The target was a TlpA family protein disulfide reductase from Ignavibacteriota.

Target sequence: MDKKLLFTLLFMLLSSYSFSQSGVSVGDKAPDPTIDEWVKGTPVTSFEEGKVYVVEFWGTWCGPCIENIPHLSNLQKEYSADGLTIIGVATHEFDGREALDKFMKERGNEMEYTVAYDGDLSMEIKWDTGVKNEEQFRLPLSFIIDRDGYVVFVGHPSDEKFDSALEEILGK

Starting binder sequence: SSFYNMTIEELEEEIEKIEEHLEVLEEMIEEVEEELEESDDDDDNEKKKKLLIVLERMYLQYKDQLEWLLRKLWKARRRQR

Predicted structure:
Amino acid sequence: MDKKLLFTLLFMLLSSYSFSQSGVSVGDKAPDPTIDEWVKGTPVTSFEEGKVYVVEFWGTWCGPCIENIPHLSNLQKEYSADGLTIIGVATHEFDGREALDKFMKERGNEMEYTVAYDGDLSMEIKWDTGVKNEEQFRLPLSFIIDRDGYVVFVGHPSDEKFDSALEEILGK
Amino acid sequence: SSFYNMTIEELEEEIEKIEEHLEVLEEMIEEVEEELEESDDDDDNEKKKKLLIVLERMYLQYKDQLEWLLRKLWKARRRQR
Repeated sequence: MDKKLLFTLLFMLLSSYSFSQSGVSVGDKAPDPTIDEWVKGTPVTSFEEGKVYVVEFWGTWCGPCIENIPHLSNLQKEYSADGLTIIGVATHEFDGREALDKFMKERGNEMEYTVAYDGDLSMEIKWDTGVKNEEQFRLPLSFIIDRDGYVVFVGHPSDEKFDSALEEILGK
Repeated sequence: SSFYNMTIEELEEEIEKIEEHLEVLEEMIEEVEEELEESDDDDDNEKKKKLLIVLERMYLQYKDQLEWLLRKLWKARRRQR
């Protein structure tokens, strides 16, 4: 497919919704996911009280994201009984859902957590804090959502503060 | 092979692919910017501003990936000596 044709189709899809400057920052109530394409695991349409969530934006093309897959899988296994659900939200796939499907067929068994596809970019756009916070939407980007539905971490998952914030919430 | 243990040849192929994507994104960004400068249609311009935001975000993220691959390539070349 011509890449310019693909971006023209994306333009048509994006024309139907409004951009917001609200974004998602530490201290905010996390908005519900706006995902209709759930690839692996049980769909998460809202963040349940009493459960902890990690939302990580990633892409099959993103080397640092892929290097973080084992870490996320280990966390999901370690903390599943403590109420943790990790959601990997694939975004900015140049070759669309087909690239994600190919990746999941070849390496999806390494991703032992929930995987979603944000094909219309609606979740990325809603969760991005806009131009005022130009460092926040660079992949991999992770959000930790506490048991009351509030965001307690936004940043790169290799930051030591990611693991420490998650461990504090999960009682470790 | 995976990103984790890519050969020099595989890294060079991925770098070329990412550079091609960046080139397409640059062309689309320039085209949208030119259309915004020439147009009187407020509704169409609002849609193009949204598209521009998305394209610029993609560009930034793919540029980060290029930088990451270049660092991997530099390290792989040093090991090969």

All structures and binding effects here were predicted by a model, and experiments might show something different.

## Mutant 1: positions 65 and 68

Swapping binder Gln65 to His and Trp68 to Thr caused a large decrease in predicted affinity. Gln65 had hydrogen bonded to the backbone of target Trp61 and Gly63, while Trp68 had rested on target Gly63, Pro64 and Glu67. Neither replacement held a lasting contact, and the binder shifted on the target. That patch probably served as an anchor, though the cost could not be divided between the swaps. Both were dropped.

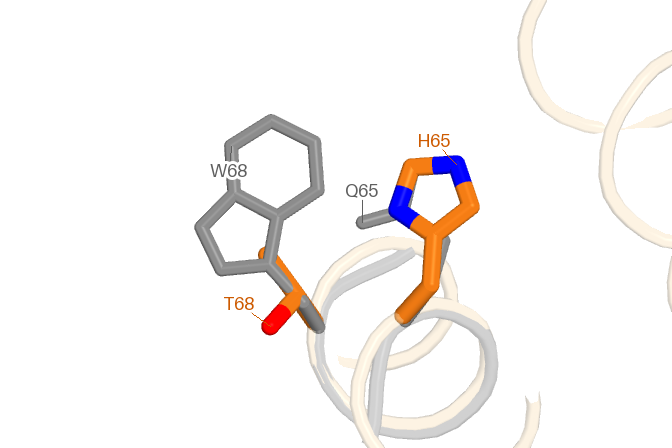
Gln65 to His and Trp68 to Thr, with the old binder laid onto the new pose, old side chains gray and new ones orange; target residues, blue in close-ups, were too distant to draw. These views use one predicted model apiece and draw its polar contacts as dashes; the text follows the consensus of the predictions, so the two can differ.

## Mutant 2: positions 61 and 62

Binder Gln61 to Trp with Tyr62 to Thr was predicted to diminish binding. The new tryptophan kept a hydrogen bond to the backbone of target Phe137 and reached target Glu124 and Arg138, but lost glutamine's bond to target His92. Thr62 still touched target Phe94, yet lacked tyrosine's contact with target Trp61 and its bond to the His92 backbone. Extra bulk apparently could not make up for those losses, and the starting binder remained the best design so far.

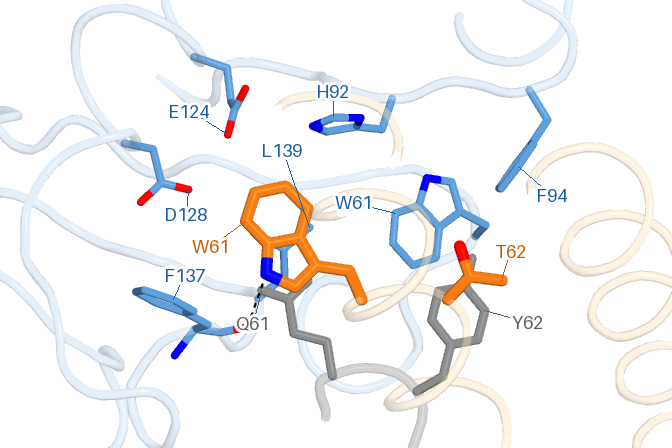
Gln61 to Trp and Tyr62 to Thr among target residues including Trp61, His92, Phe94 and Phe137.

## Mutant 3: positions 51 and 68

With Leu51 to Phe and Trp68 to Phe, the design was less likely to bind, by the model. Binder Phe51 spread beyond target Phe11 to Phe7, Leu10 and Leu14, and binder Phe68 met the same target residues as the tryptophan had. Binder Lys47 lost contact with target Phe11. The contacts did not readily explain the decline, although a smaller ring at 68 may have covered its patch less fully. Neither swap was kept.

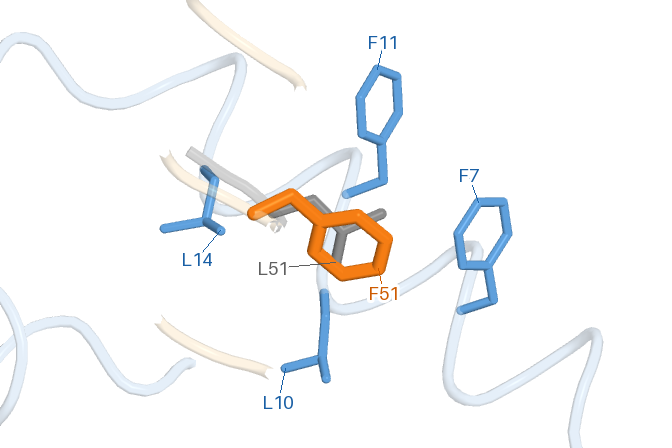
Leu51 to Phe beside target Phe7, Leu10, Phe11 and Leu14.

## Mutant 4: positions 44 and 62

Changing binder Asp44 to Glu and Tyr62 to Glu was predicted to be severely damaging. The model could not place this mutant reliably, so there were no new contacts to interpret. Asp44 had only grazed target Phe11, whereas Tyr62 had lain against target Trp61 and Phe94. Putting a charged carboxylate among those rings seemed the likelier problem, since stripping water from a charge is costly. The mutant was discarded.

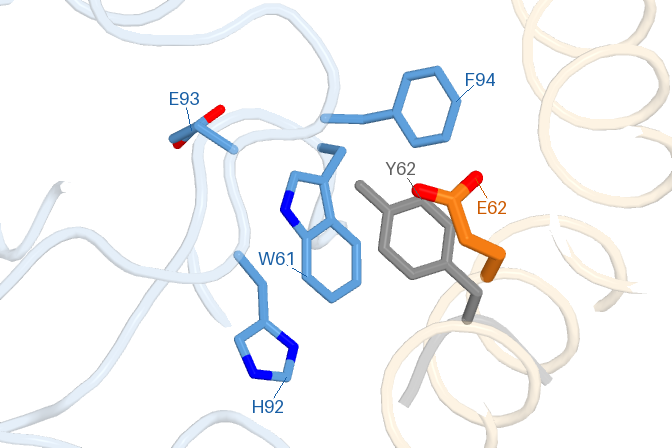
Tyr62 to Glu with target Trp61, His92, Glu93 and Phe94.

## Mutant 5: positions 31 and 51

Predicted affinity stayed about level after binder Glu31 to Lys and Leu51 to Trp. Position 31 had no persistent target contact with either charge. Trp51 gave up leucine's contact with target Phe11, while binder Val54 picked up target Ile125. The contact between position 51 and target Phe11 therefore looked dispensable. The swaps were not carried forward.

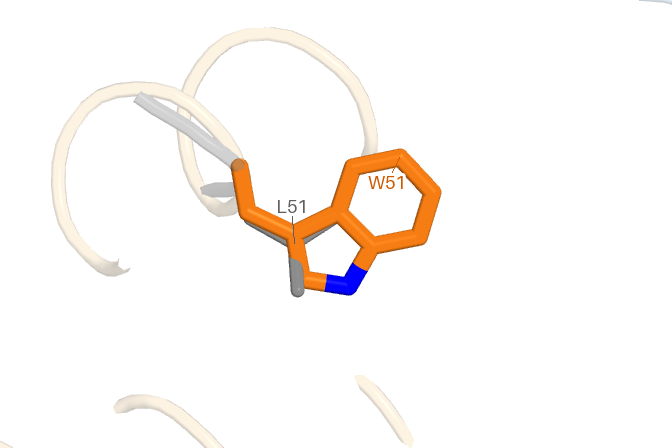
Leu51 to Trp, with the old binder laid onto the new pose and no target residue near enough to draw.

## Mutant 6: positions 61 and 62

Binder Gln61 to Val plus Tyr62 to Trp was expected to hurt badly. Val61 sat against target Trp61, His92 and Leu139, and Trp62 against target Trp61 and Phe94, but the hydrogen bonds from both positions vanished. The binder also moved, and its Arg57 gained a salt bridge to target Glu124. Hydrophobic contact alone seemed insufficient for these target loops, which also offer polar backbone groups. Both swaps were rejected.

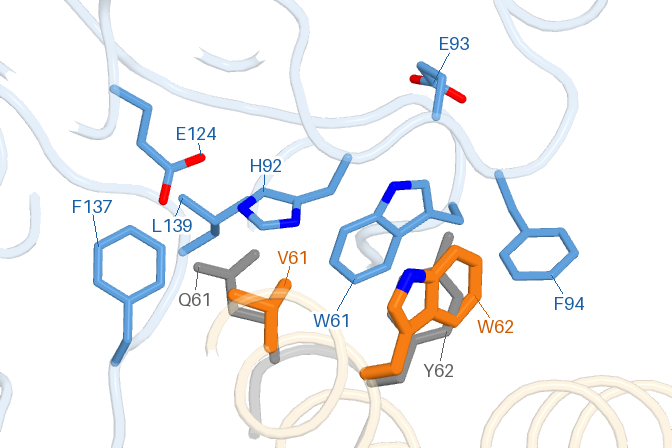
Gln61 to Val and Tyr62 to Trp near target Trp61, His92, Phe94, Phe137 and Leu139.

## Mutant 7: positions 53 and 62

Predicted affinity decreased with binder Ile53 to Tyr and Tyr62 to Ile. Position 53 traded target Phe19 for contact with target Val131 and a hydrogen bond to Asp128. Ile62 still touched target Trp61 and Phe94 but, having no hydroxyl, lost the bond to the target His92 backbone. That loss was a plausible cause, although Tyr53 could have contributed. The starting binder stayed in place.

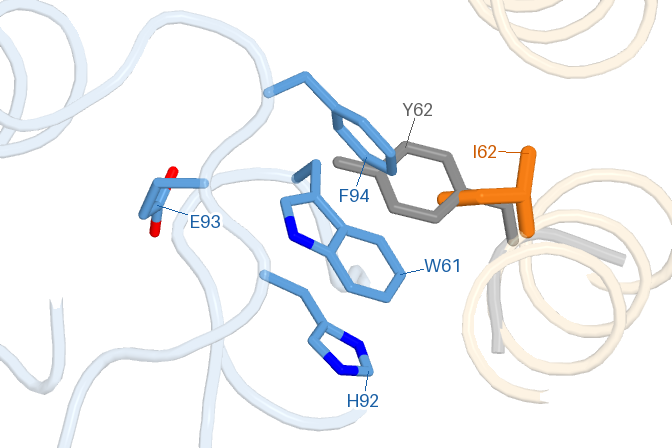
Tyr62 to Ile next to target Trp61, His92, Glu93 and Phe94.

## Mutant 8: positions 24 and 50

Binder Val24 to Leu and Lys50 to Ile were predicted to be tolerated, with no clear gain. Leu24 kept target Phe94 but let go of target Lys3. Lys50 had bonded to the backbone of target Tyr17 and touched Phe19, whereas Ile50 met target Leu13 instead. This suggested that the exact contacts along the target's N-terminal stretch mattered little. Neither swap was adopted.

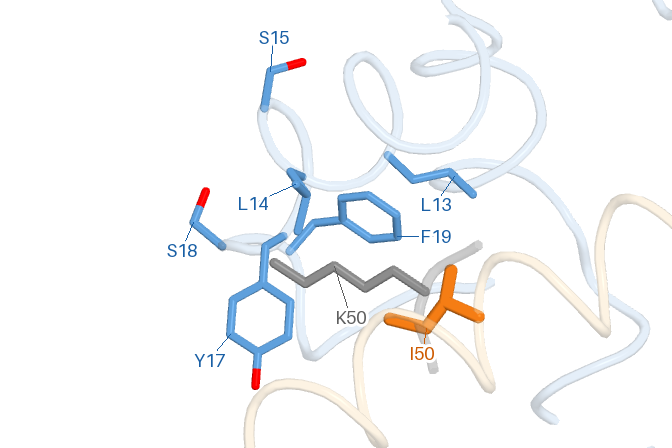
Lys50 to Ile alongside target residues including Leu13, Tyr17 and Phe19.

## Mutant 9: positions 31 and 51

A mutant carrying Glu31 to Ser and Leu51 to Tyr was about as likely to bind as the best design so far, by the model. Binder position 31 again made no lasting contact. Tyr51 did not retain leucine's hold on target Phe11, and binder Lys47 and Lys48 lost that residue too, reinforcing the impression that it contributed little. These swaps were also left behind.

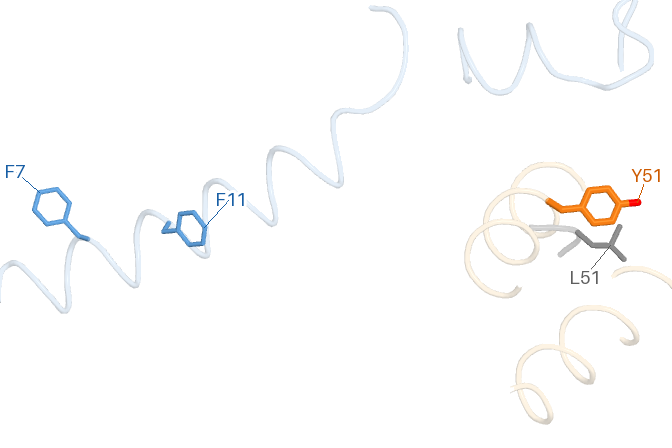
Leu51 to Tyr with target Phe7 and Phe11.

## Mutant 10: positions 3 and 65

Binder Phe3 to Gly with Gln65 to Asn was predicted to boost binding. Gly3 gave up the contact with target Ile66. Asn65, an amide one carbon shorter than glutamine, preserved the backbone hydrogen bonds to target Trp61 and Gly63 that histidine had not made. Elsewhere, binder His21 gained a hydrogen bond to target Asp95, binder Leu51 reached target Leu10, and binder Asp64 replaced Leu60 in leaning on target Arg138.

The shorter amide may have seated the helix more snugly, but neither swap was tested alone. Both were carried forward in the new best design so far.

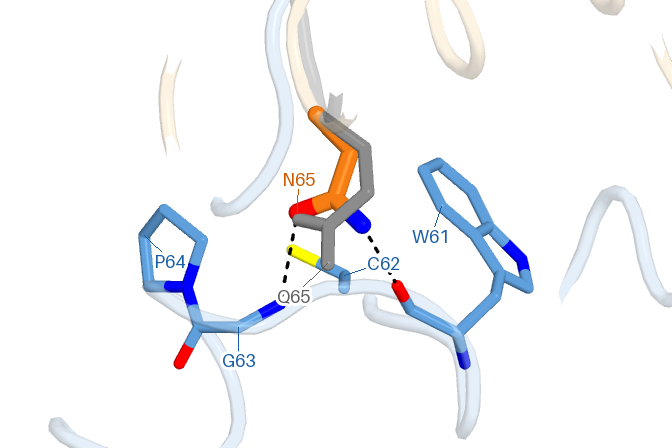
Gln65 to Asn beside target Trp61, Cys62, Gly63 and Pro64.

## Mutant 11: positions 31 and 62

On that new background, binder Glu31 to Trp and Tyr62 to Ile sharply decreased predicted affinity. Glu31 had by then formed a salt bridge with target Lys3, and Trp31 found no stable partner. Ile62 stayed against target Trp61 and Phe94 but lost tyrosine's bonds to the backbone of target His92 and Phe94. The binder shifted, also losing the bond from its His21 to target Asp95. The result again pointed toward Tyr62 without isolating it, and the mutant was dropped.

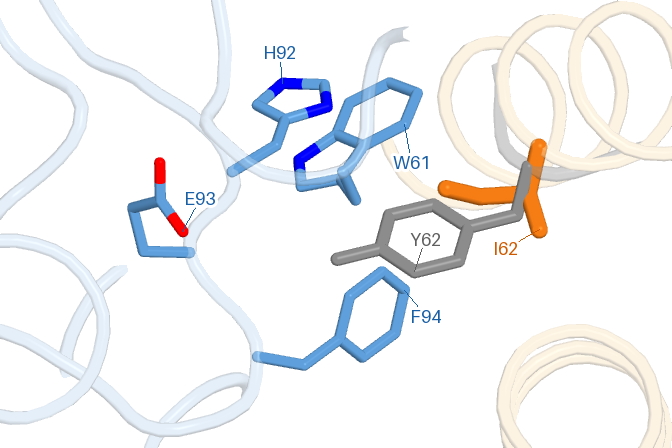
Tyr62 to Ile among target Trp61, His92, Glu93 and Phe94.

## Mutant 12: positions 51 and 58

Swapping binder Leu51 to Met and Met58 to Pro was expected to hurt. Leu51 had touched target Phe7, Leu10, Phe11 and Leu14, of which Met51 kept only Phe11. Pro58 retained target His92 but lost Phe94, and binder Gln61 lost a bond to the target Leu139 backbone. Proline lacks the backbone NH that a helix relies on, so it may have distorted the binder's second helix in the middle of the interface. Neither swap was retained.

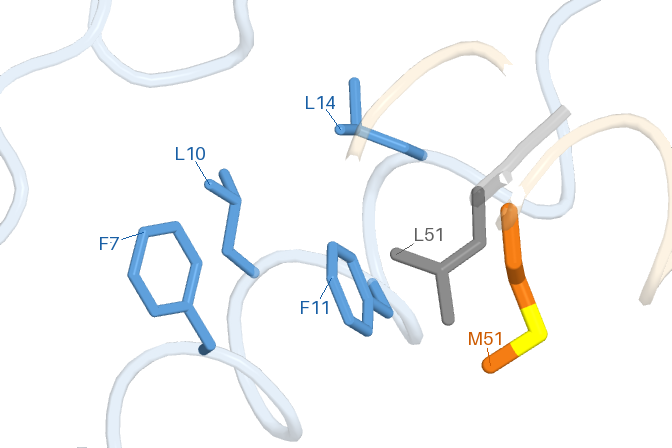
Leu51 to Met near target Phe7, Leu10, Phe11 and Leu14.

## Mutant 13: positions 4 and 48

Binder Tyr4 to Ile and Lys48 to Leu left predicted binding essentially unchanged. Tyr4, in the binder's opening loop, had touched target Ile66, Glu67 and Arg107, while Ile4 reached only Glu67. Lys48 had merely brushed target Phe11, and Leu48 made no consistent contact. Both positions appeared peripheral, and the best design so far kept Tyr4 and Lys48.

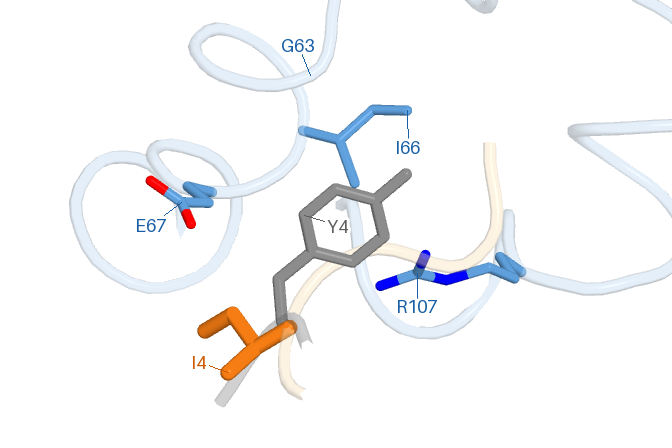
Tyr4 to Ile with target Gly63, Ile66, Glu67 and Arg107.

## Mutant 14: positions 21 and 58

The pairing of binder His21 to Trp and Met58 to Arg was predicted to be advantageous. On the first helix, Trp21 gave up the hydrogen bond to target Asp95 but lay against target Trp61 as well as Phe94. On the second, Arg58 lost methionine's contact with target Phe94 while adding a hydrogen bond to target His92. The binder settled differently, bringing its Gln61 against target His92 and losing contacts from its Val24 and Glu27 to target Lys3.

Broader aromatic contact, the new hydrogen bond or both could have accounted for the gain. The two swaps joined the best design so far.

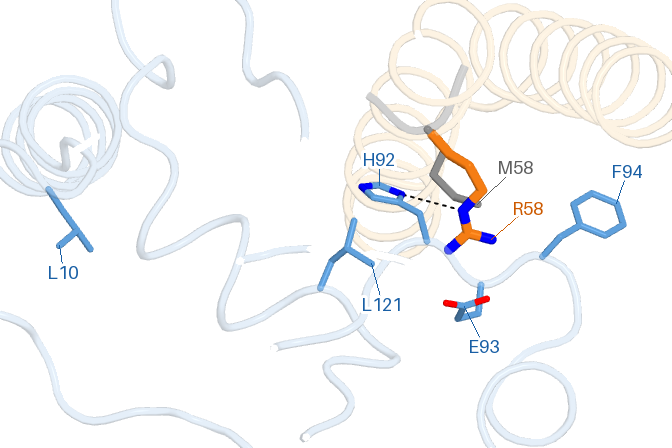
Met58 to Arg amid target Leu10, His92, Glu93, Phe94 and Leu121.

## Mutant 15: positions 2 and 68

Ser2 to Asp and Trp68 to Phe made the design less likely to bind, by the model. Binder Ser2 had only skimmed target Glu67, and Asp2 made no lasting contact. Binder Phe68 still met target Gly63, Pro64 and Glu67, but binder Arg57 lost its salt bridge to target Glu124. Both mutants containing Phe68 had now declined, hinting that the larger ring mattered, though repulsion between binder Asp2 and target Glu67 was also possible. The swaps were not kept.

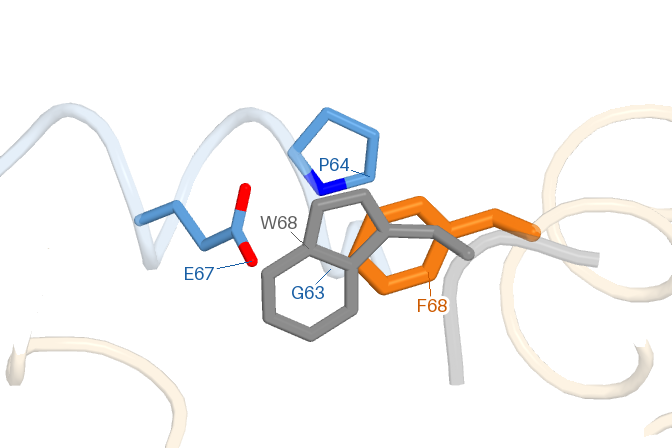
Trp68 to Phe against target Gly63, Pro64 and Glu67.

## The overall best design

Mutant 14 was the overall best, with far better predicted binding than the start. It carried Phe3 to Gly, His21 to Trp, Met58 to Arg and Gln65 to Asn, and its interface was modelled with confidence.

Final binder sequence: SSGYNMTIEELEEEIEKIEEWLEVLEEMIEEVEEELEESDDDDDNEKKKKLLIVLERRYLQYKDNLEWLLRKLWKARRRQR

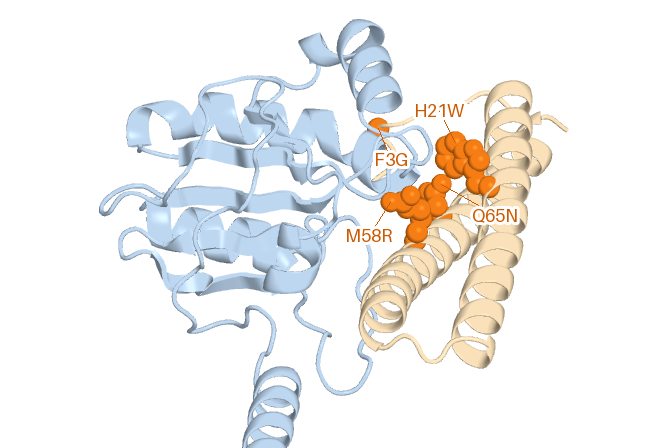
The whole final complex, with the target pale blue, the binder pale orange and side chains that differ from the start as orange spheres.

## What the predictions favored

The predictions favored a binder whose second helix combined ring contacts with hydrogen bonds to the target's backbone. Binder Tyr62 did both, lying against target Trp61, His92 and Phe94 and bonding to the backbone of the latter two. Amides suited its neighbors, with binder Gln61 bonding to target Phe137 and Leu139, and binder Asn65 to target Trp61 and Gly63.

Large aromatics were favored at binder position 68, over target Gly63 and Pro64, and at 21, against target Trp61 and Phe94, though Trp21 was only tested together with Arg58, which bonded to target His92. Complementary charges, never swapped themselves, completed the interface: binder Arg57 with target Glu124 and Asp128, binder Asp64 with target Arg138, and binder Lys72 with target Glu67.

The predictions argued against replacing binder Tyr62, removing the amides at 61 or 65, shrinking Trp68 or putting proline in the second helix, with the caveat that every swap had a partner. Reworking contacts with the target's hydrophobic N-terminal stretch brought no predicted gain, and the final design did without them.